Scientist: What surface does the binder cover on this target, a toxin from Chloroflexota?

Colleague: An exposed strand and the helices beside it. The binder lays its second strand along the target's, backbone to backbone, and rests its first helix against the neighbouring surface. All structures and effects on binding here come from computational prediction, not laboratory measurement.

Scientist: The target sequence is: MDVDQEKVAQFLREFKALISTGRDFDFIGRPENNSVFINLGLTWRNFIRELLGLSVVDYCSGPENDRDRPGVVWLFGKEIYGHDIYIKLKIYDLGSQRKAKCISFHEANHPIRYPFRK

The starting binder, our first reference, is: MIEVKRRRKRLRPPKSPEAEARLRANIAFALRMADQIVDLFENDPEYAGIERMRVRFYASDGEGIPEVLELEVTR

Co-folded model of the target and the binder:
């Protein structure tokens, strides 16, 4: 499926609205995600600022199925403090509420590809 | 003037001492991040306009997510 830049921008706009107003946010606490905070000294404030700074040029791939869970995930990359960080984000519904989720936020093992960079 | 609610919800027990140790470390991380969020909510001017924040930390034990730390901060 070919994903155009407008669909990526729409996802990012909605995701940022959910996290910037303090409504609801889910974080998956795995060692690889947590180690970015511990090893690179990332604070929660700076983590949120990095997510709010994502743009279409940071898009990597998606939407993709979330294994056996409902909803789709969107994949981004960003250089943070000199490290390539792989970022996997999701928006999903729980009842009548929309929720933002950060599934992955950890160092990439391979170069990240950015289809919308020149 | 702020209210802070923190709840740890255990979804299943960890299956081994090693999984329990990993879970304990990841819960400790979540608690540290929750403290940072409360501090931002109390003291950071960029957060002064926010009436409520709700953040959930899904804590892994390496074999799944046996526990969730829920944080809600309200003015």
């Amino acid at each position: 499926m070919d994903v155009d830049q407008e669909k990526v921008a729409q996802f990012l706009r909605e995701f940022k609205a959910l996290i910037s107003t303090g409504r609801d946010f889910d974080f998956i606490g795995r060692p690889e995600n947590n180690s970015v905070f511990i090893n690179l000294g990332l604070t929660w404030r700076n983590f949120i600022r990095e997510l709010l700074g994502l743009s279409v040029v940071d898009y990597c791939s998606g939407p993709e199925n979330d294994r056996d869970r409902p909803g789709v995930v969107w994949l981004f990359g960003k250089e943070i403090y000199g490290h390539d960080i792989y970022i996997k984000l999701k928006i999903y519904d729980l009842g009548s509420q929309r929720k933002a989720k950060c599934i992955s936020f950890h160092e990439a093992n391979h170069p990240i590809r950015y289809p919308f960079r020149k | 003037m702020i209210e802070v609610k923190r709840r740890r919800k255990r979804l299943r027990p960890p299956k081994s001492p090693e999984a329990e140790a990993r879970l304990r470390a990841n819960i400790a991380f979540a608690l540290r991040m929750a403290d940072q969020i409360v501090d931002l909510f109390e003291n950071d001017p960029e957060y002064a306009g926010i009436e409520r924040m709700r953040v959930r930390f899904y804590a892994s034990d390496g074999e799944g997510i046996p526990e969730v730390l829920e944080l809600e901060v309200t003015r």

Would you keep or drop a binder variant with Leu40Ile and Asp44Phe?

Colleague: Drop it; predicted binding suffers. Position 40, in the helix, still touches target Arg45 and adds target Trp44. But the binder's loop residue Asp44 forms a salt bridge with Arg45, whereas phenylalanine only lies against it. Losing that charge pair may be the cost, though the mutations aren't separated.

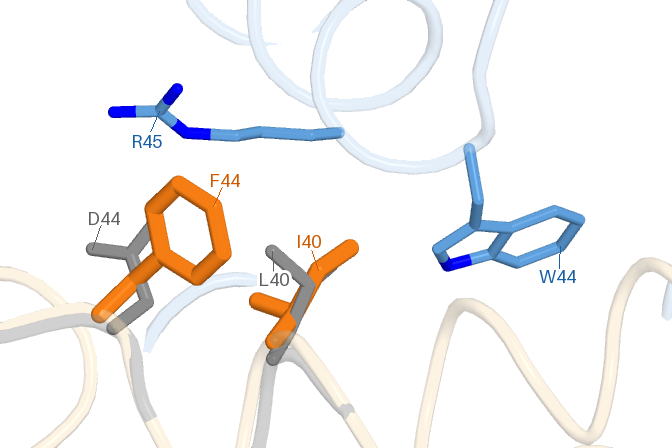
Leu40Ile and Asp44Phe beside target Trp44 and Arg45, with old side chains gray, new ones orange and target residues blue. In every panel, a dashed line is a polar contact in that particular model; the description keeps to bonds found in a majority of the models.

Scientist: How do Ile50Lys and Ala59Val alter recognition of the target?

Colleague: Predicted recognition improves, and this becomes the reference. In the binder's loop, Ile50 only grazes target Ser20, Thr21 and Gly22, while lysine hydrogen-bonds to the Ser20 backbone. Strand position 59 hardly reaches target Gly29 either way, and binder Met53 loses contact with Gly22. The new bond is a plausible reason, but credit belongs to the pair.

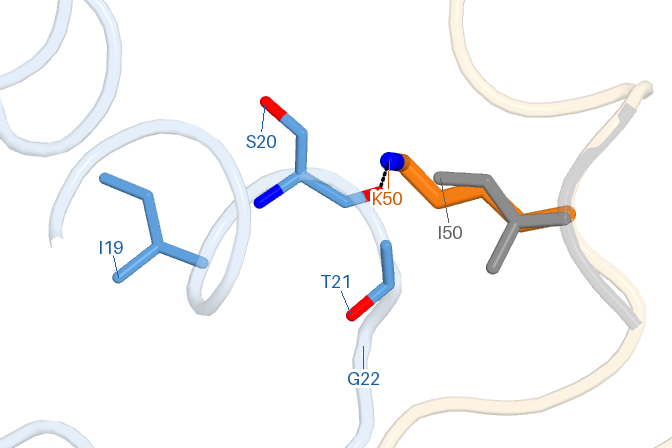
Ile50Lys near target Ser20, Thr21 and Gly22.

Scientist: Up, down or flat: binding after Glu46Asp?

Colleague: Down, in the prediction. Either acid in this loop forms salt bridges with target Arg45 and Arg49, so the contacts don't explain it. Perhaps the longer glutamate reaches them more comfortably.

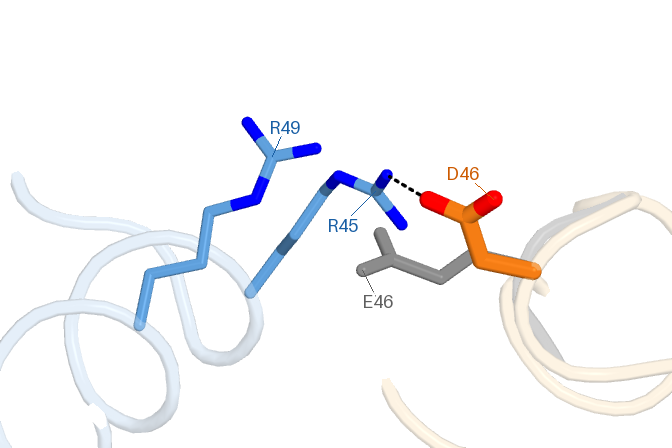
Glu46Asp with target Arg45 and Arg49.

Scientist: Is it true that Ile37Arg with Arg56Tyr would leave binding unaffected?

Colleague: No, predicted binding falls sharply, with no reliable placement of the binder. In the reference, Ile37 in the helix rests on target Trp44, and Arg56 in the strand pairs with target Asp26. Putting charge into a hydrophobic contact and removing a salt bridge could each hurt.

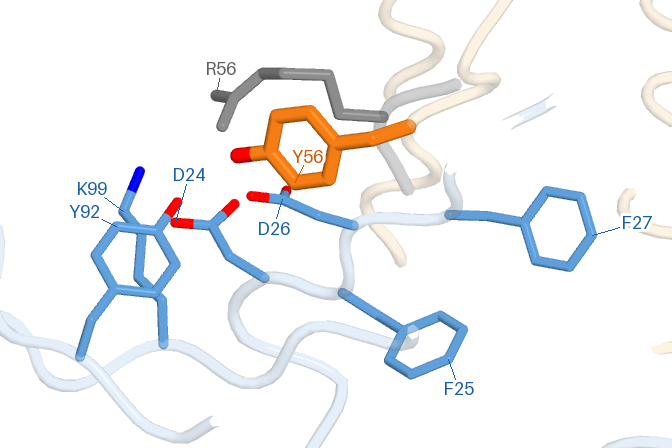
Arg56Tyr, overlaid on the reference pose, near target Asp26 and Lys99.

Scientist: Keep or drop Phe29Asn?

Colleague: Drop it; modelled binding suffers badly. From the binder's helix, Phe29 covers target Asn34, Phe37 and Ile38. Asparagine hydrogen-bonds to Asn34 and still touches Ile38, but loses Phe37. A polar bond seems a poor substitute for a broad hydrophobic ring.

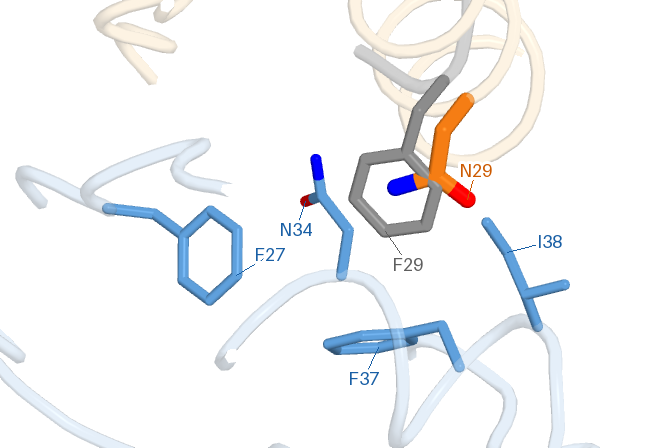
Phe29Asn among target Asn34, Phe37 and Ile38.

Scientist: What do Phe29His and Arg54Ser do to recognition?

Colleague: It is predicted to worsen greatly. Histidine retains the phenylalanine's partners and adds a hydrogen bond to target Asn34. On the strand, serine replaces Arg54's salt bridge to target Asp24 with a hydrogen bond. The more polar ring, the missing charge or both could be responsible.

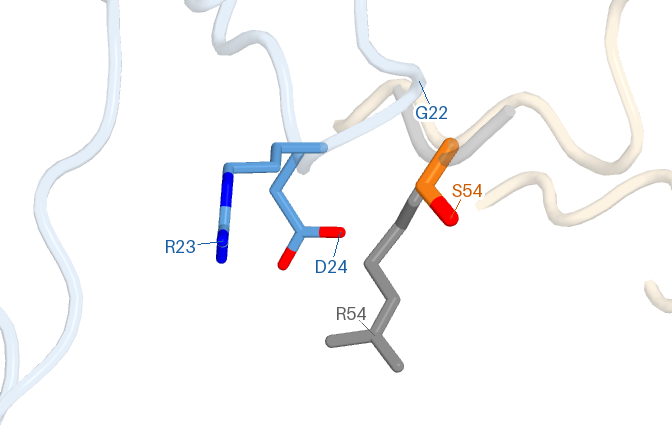
Arg54Ser near target Gly22, Arg23 and Asp24.

Scientist: Does binding go up, go down or stay flat with Arg54Leu and Arg56Met?

Colleague: Far down, by prediction, and no dependable complex emerges. These arginines project from the same face of the binder's strand toward target Asp24 and Asp26. Hydrophobic replacements presumably leave those acids without partners.

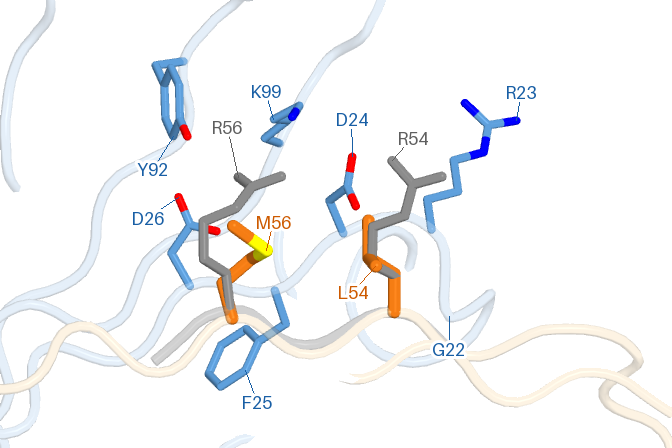
Arg54Leu and Arg56Met, overlaid on the reference pose, near target Asp24 and Asp26.

Scientist: Would Met33Phe with Arg54Lys leave binding as it is?

Colleague: No, a large drop is expected. In the helix, phenylalanine keeps Met33's contacts with target Phe37 and Trp44 and adds Thr43. Lysine makes backbone bonds to target Gly22, Arg23 and Phe25 but loses the Asp24 salt bridge, and binder Arg52 now sits near the similarly charged Arg23. Those electrostatic changes may matter, although the bulkier ring can't be excluded.

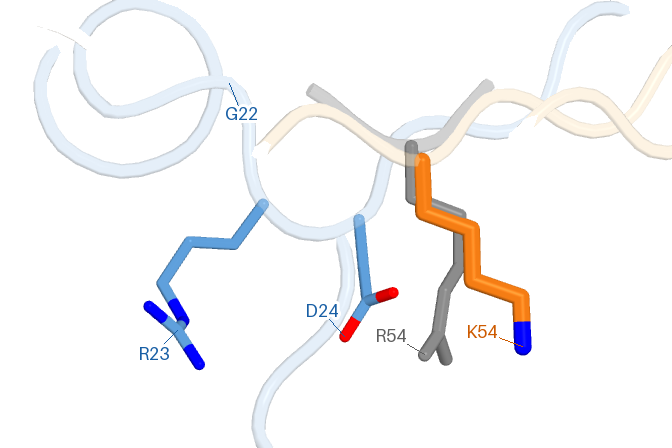
Arg54Lys near target Gly22, Arg23 and Asp24.

Scientist: Would you keep Ile37Arg combined with Arg56Asn?

Colleague: Drop it; predicted binding is much weaker, and the binder's position is again uncertain. Asparagine is polar but short and neutral, so it cannot reproduce the salt bridge to target Asp26. The hydrophobic partner for target Trp44 is also replaced, so the blame can't be divided.

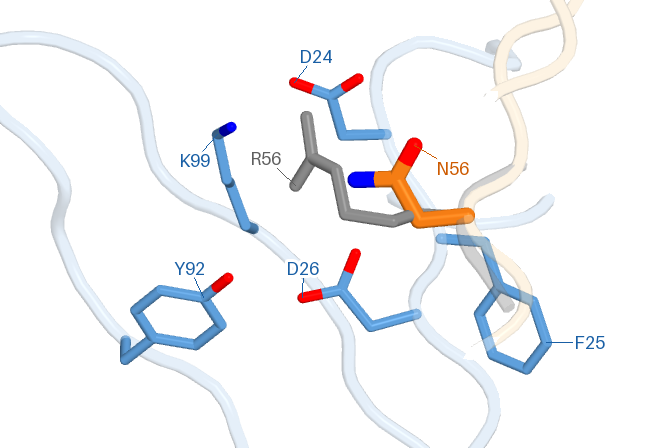
Arg56Asn, overlaid on the reference pose, near target Asp26 and Lys99.

Scientist: How does Arg56Tyr alone alter recognition?

Colleague: Computed recognition is much worse. The backbone bonds to target Phe25 and Phe27 survive, but the salt bridge and packing with Asp26 vanish. Relieving the proximity of arginine's charge to target Lys99 apparently doesn't compensate. This mutation is damaging even with binder Ile37 intact.

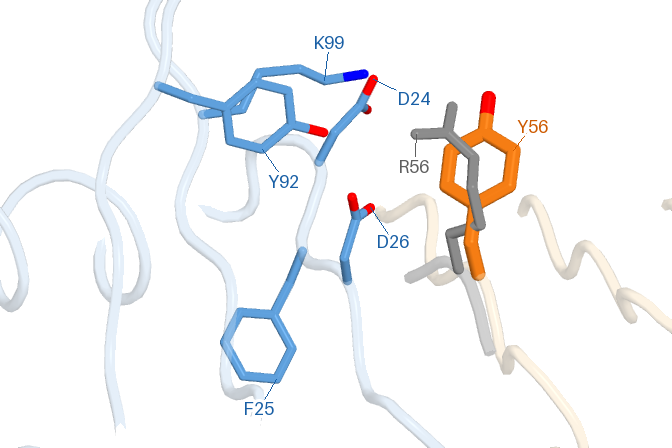
Arg56Tyr beside target Phe25, Asp26 and Lys99.

Scientist: And Arg56Lys: up, down or flat?

Colleague: Predicted binding goes down, though less than with tyrosine. Lysine keeps the backbone bonds and remains near target Lys99, yet no longer engages Asp26. Positive charge may help, but arginine's longer reach and branched tip seem to suit this acid better.

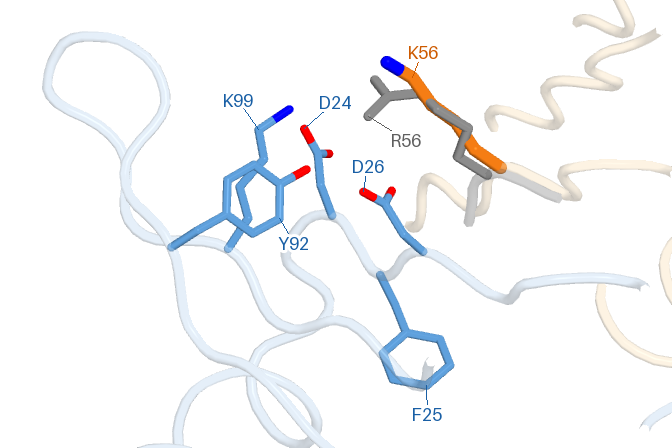
Arg56Lys beside target Phe25, Asp26 and Lys99.

Scientist: Is it true that Ile37Leu would leave binding unaffected?

Colleague: No, modelled binding drops steeply. Both side chains lie against target Trp44, so the contacts offer no explanation. They differ in where they branch, which suggests that exact shape matters here as well as hydrophobicity.

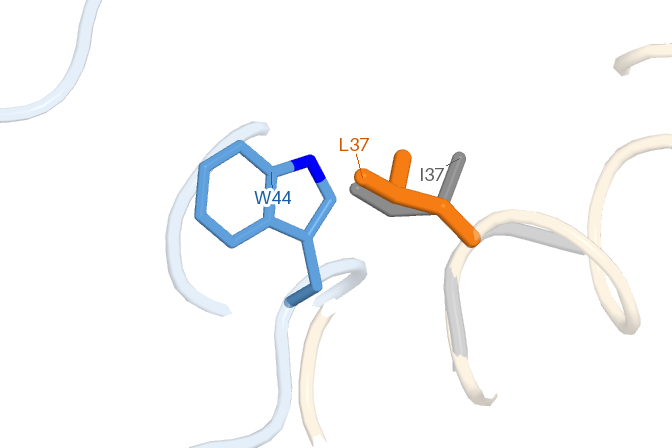
Ile37Leu against target Trp44.

Scientist: Keep Ser60Leu, or drop it?

Colleague: Drop it; binding is predicted to suffer. Just beyond the binder's strand, leucine preserves serine's backbone bond to target Gly29 and its contact with Arg30, and adds packing on Gly29. No lost contact accounts for the result; a greasy side chain may simply be ill suited to this polar loop.

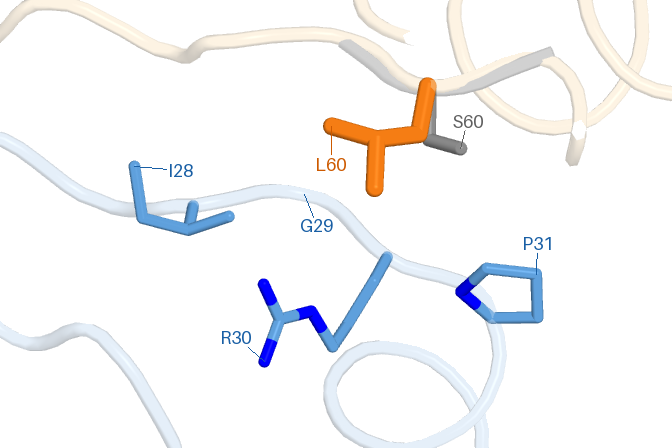
Ser60Leu beside target Gly29, Arg30 and Pro31.

Scientist: How does recognition change with Lys50Ile and Phe57Leu?

Colleague: It worsens in the prediction. Restoring isoleucine removes the hydrogen bond to target Ser20, while leucine on the strand still meets target Phe27 and Trp44. Binder Leu40 gains contact with Trp44, but binder Asn26, Gln36 and Glu46 lose links to target Asn34, Thr43 and Arg45, respectively. The interface seems to shift, and either mutation could contribute.

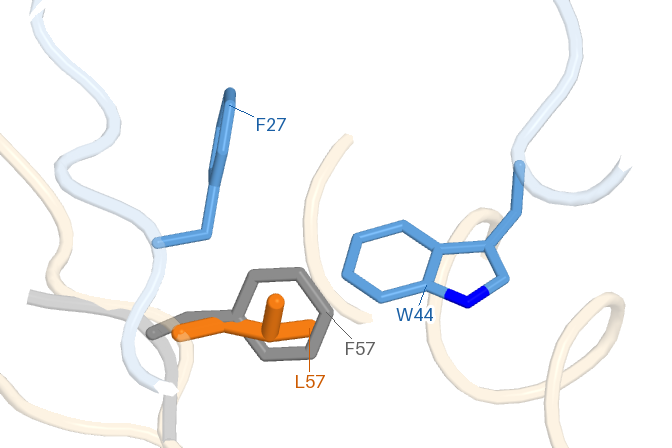
Phe57Leu against target Phe27 and Trp44.

Scientist: Up, down or flat after Asn26Ser?

Colleague: Up, by prediction, so it joins Lys50 and Val59 in the reference. Asparagine in the binder's helix hydrogen-bonds to target Asn34; serine only brushes Gly29, Pro31 and Asn34. Meanwhile binder Phe29 exchanges contact with target Ile38 for Phe27. The smaller residue may let that ring settle better, outweighing the lost bond.

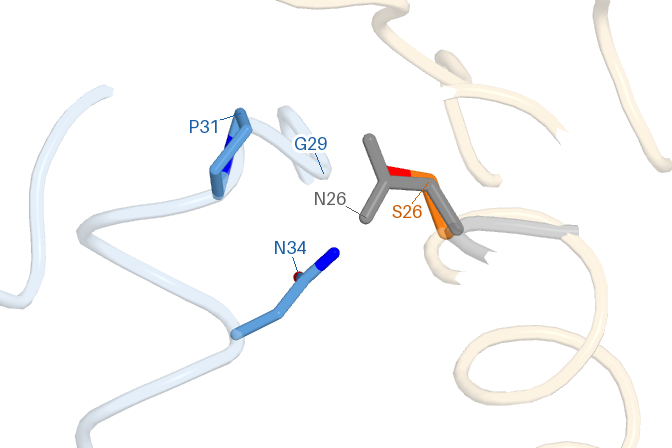
Asn26Ser near target Gly29, Pro31 and Asn34.

Scientist: Would binding be unaffected by Gln36Lys with Val55Ala?

Colleague: No, it is predicted to fall a long way, leaving no trustworthy arrangement of the complex. In the reference, helix residue Gln36 touches target Thr43 and hydrogen-bonds to the Trp44 backbone, while strand residue Val55 leans on that tryptophan. Lysine may disrupt the bond and alanine may leave a gap, but their effects aren't separated.

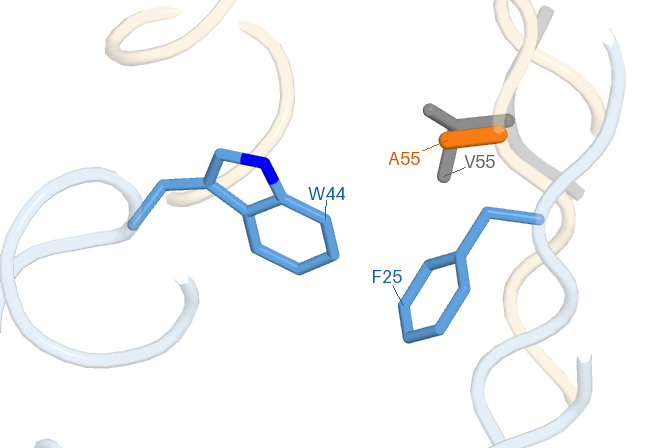
Val55Ala, overlaid on the reference pose, near target Phe25 and Trp44.

Scientist: Would you keep or drop Arg56Leu?

Colleague: Drop it; computed binding suffers heavily. Leucine retains the backbone bonds and touches target Asp26, but cannot form a salt bridge. Binder Ser60 also loses its hold on target Gly29 and Arg30. As with the other replacements here, losing arginine's pairing with Asp26 is the likeliest cause.

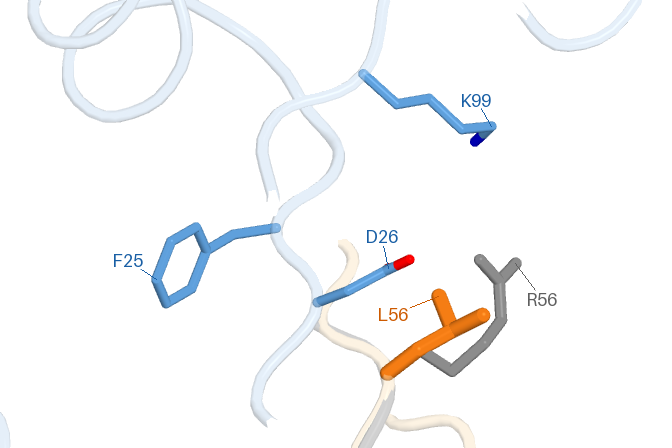
Arg56Leu beside target Phe25, Asp26 and Lys99.

Scientist: How does Arg52Asp affect recognition?

Colleague: Predicted recognition worsens greatly, although this strand position hardly meets the target: arginine skims target Thr21 and Gly22, and aspartate only Gly22. Binder Met53 regains contact with Gly22, while binder Ser60 loses its backbone bond to target Gly29. Direct contacts explain little; reversing the charge might disturb the strand itself.

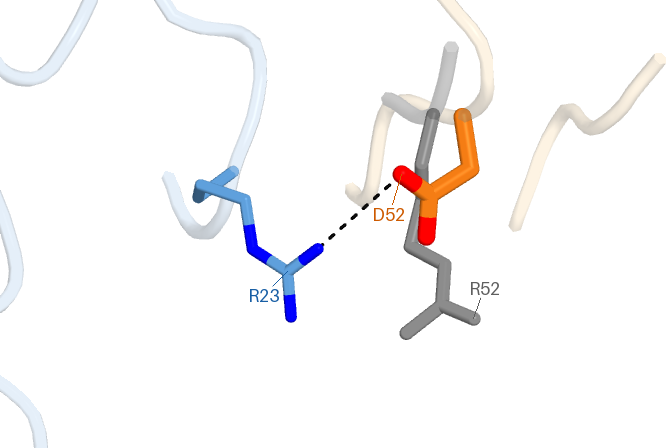
Arg52Asp near target Arg23.

Scientist: Up, down or flat with Phe29Tyr and Asp44Glu?

Colleague: Far down, in the prediction. Glutamate preserves the salt bridge to target Arg45. Tyrosine keeps contact with target Phe37 and gains Ile38, but loses Phe27 and Asn34. Its hydroxyl may displace the ring, though the longer acid could also contribute.

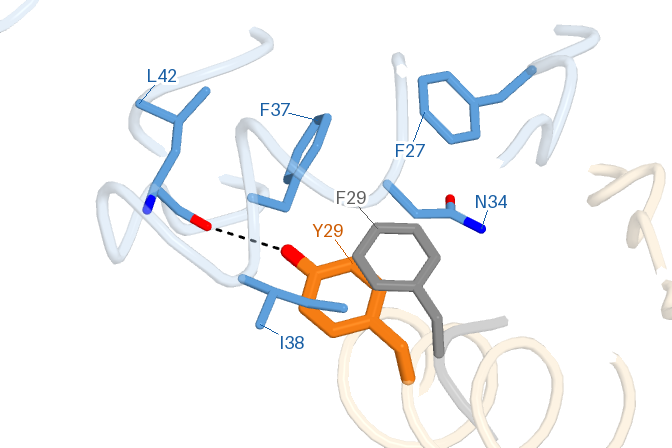
Phe29Tyr among target Phe27, Asn34, Phe37 and Ile38.

Scientist: Which design comes out best overall?

Colleague: The one carrying Asn26Ser, Ile50Lys and Ala59Val. Its modelled interface is confident, and it is predicted to bind far better than the start.

Its sequence is: MIEVKRRRKRLRPPKSPEAEARLRASIAFALRMADQIVDLFENDPEYAGKERMRVRFYVSDGEGIPEVLELEVTR

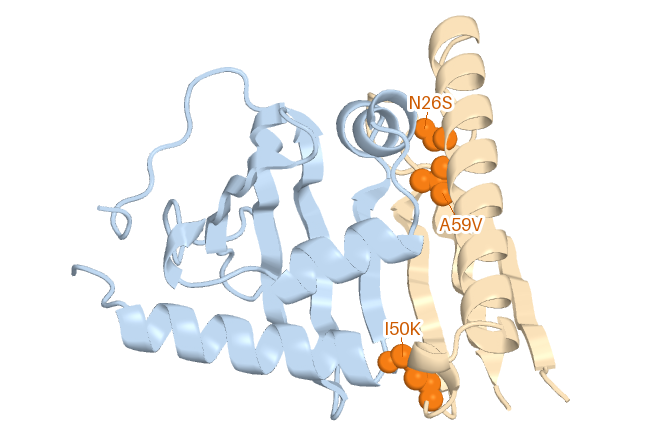
The final complex, with the target pale blue, the binder pale orange and side chains that differ from the start as orange spheres.

Scientist: So what does this target want from a binder?

Colleague: The predictions favor a strand that pairs with the backbone of target Phe25, Phe27 and Gly29 and presents Arg54 and Arg56 to target Asp24 and Asp26. The evidence is clearest at binder position 56, where even lysine falls short.

Alongside, they favor a closely fitted hydrophobic group: binder Phe29, Met33, Ile37, Val55 and Phe57 over target Phe27, Phe37 and Trp44, with binder Gln36 bonding to the Trp44 backbone. At the margins, the preferred design sets its Asp44 and Glu46 against target Arg45 and Arg49, has a small serine at 26, and has Lys50, introduced with Val59, reaching target Ser20.

They argue against removing the strand's arginines, making binder position 29 more polar, or placing leucine at 60. Nor is a similar side chain necessarily safe: Ile37Leu and Glu46Asp keep their target partners and still weaken predicted binding.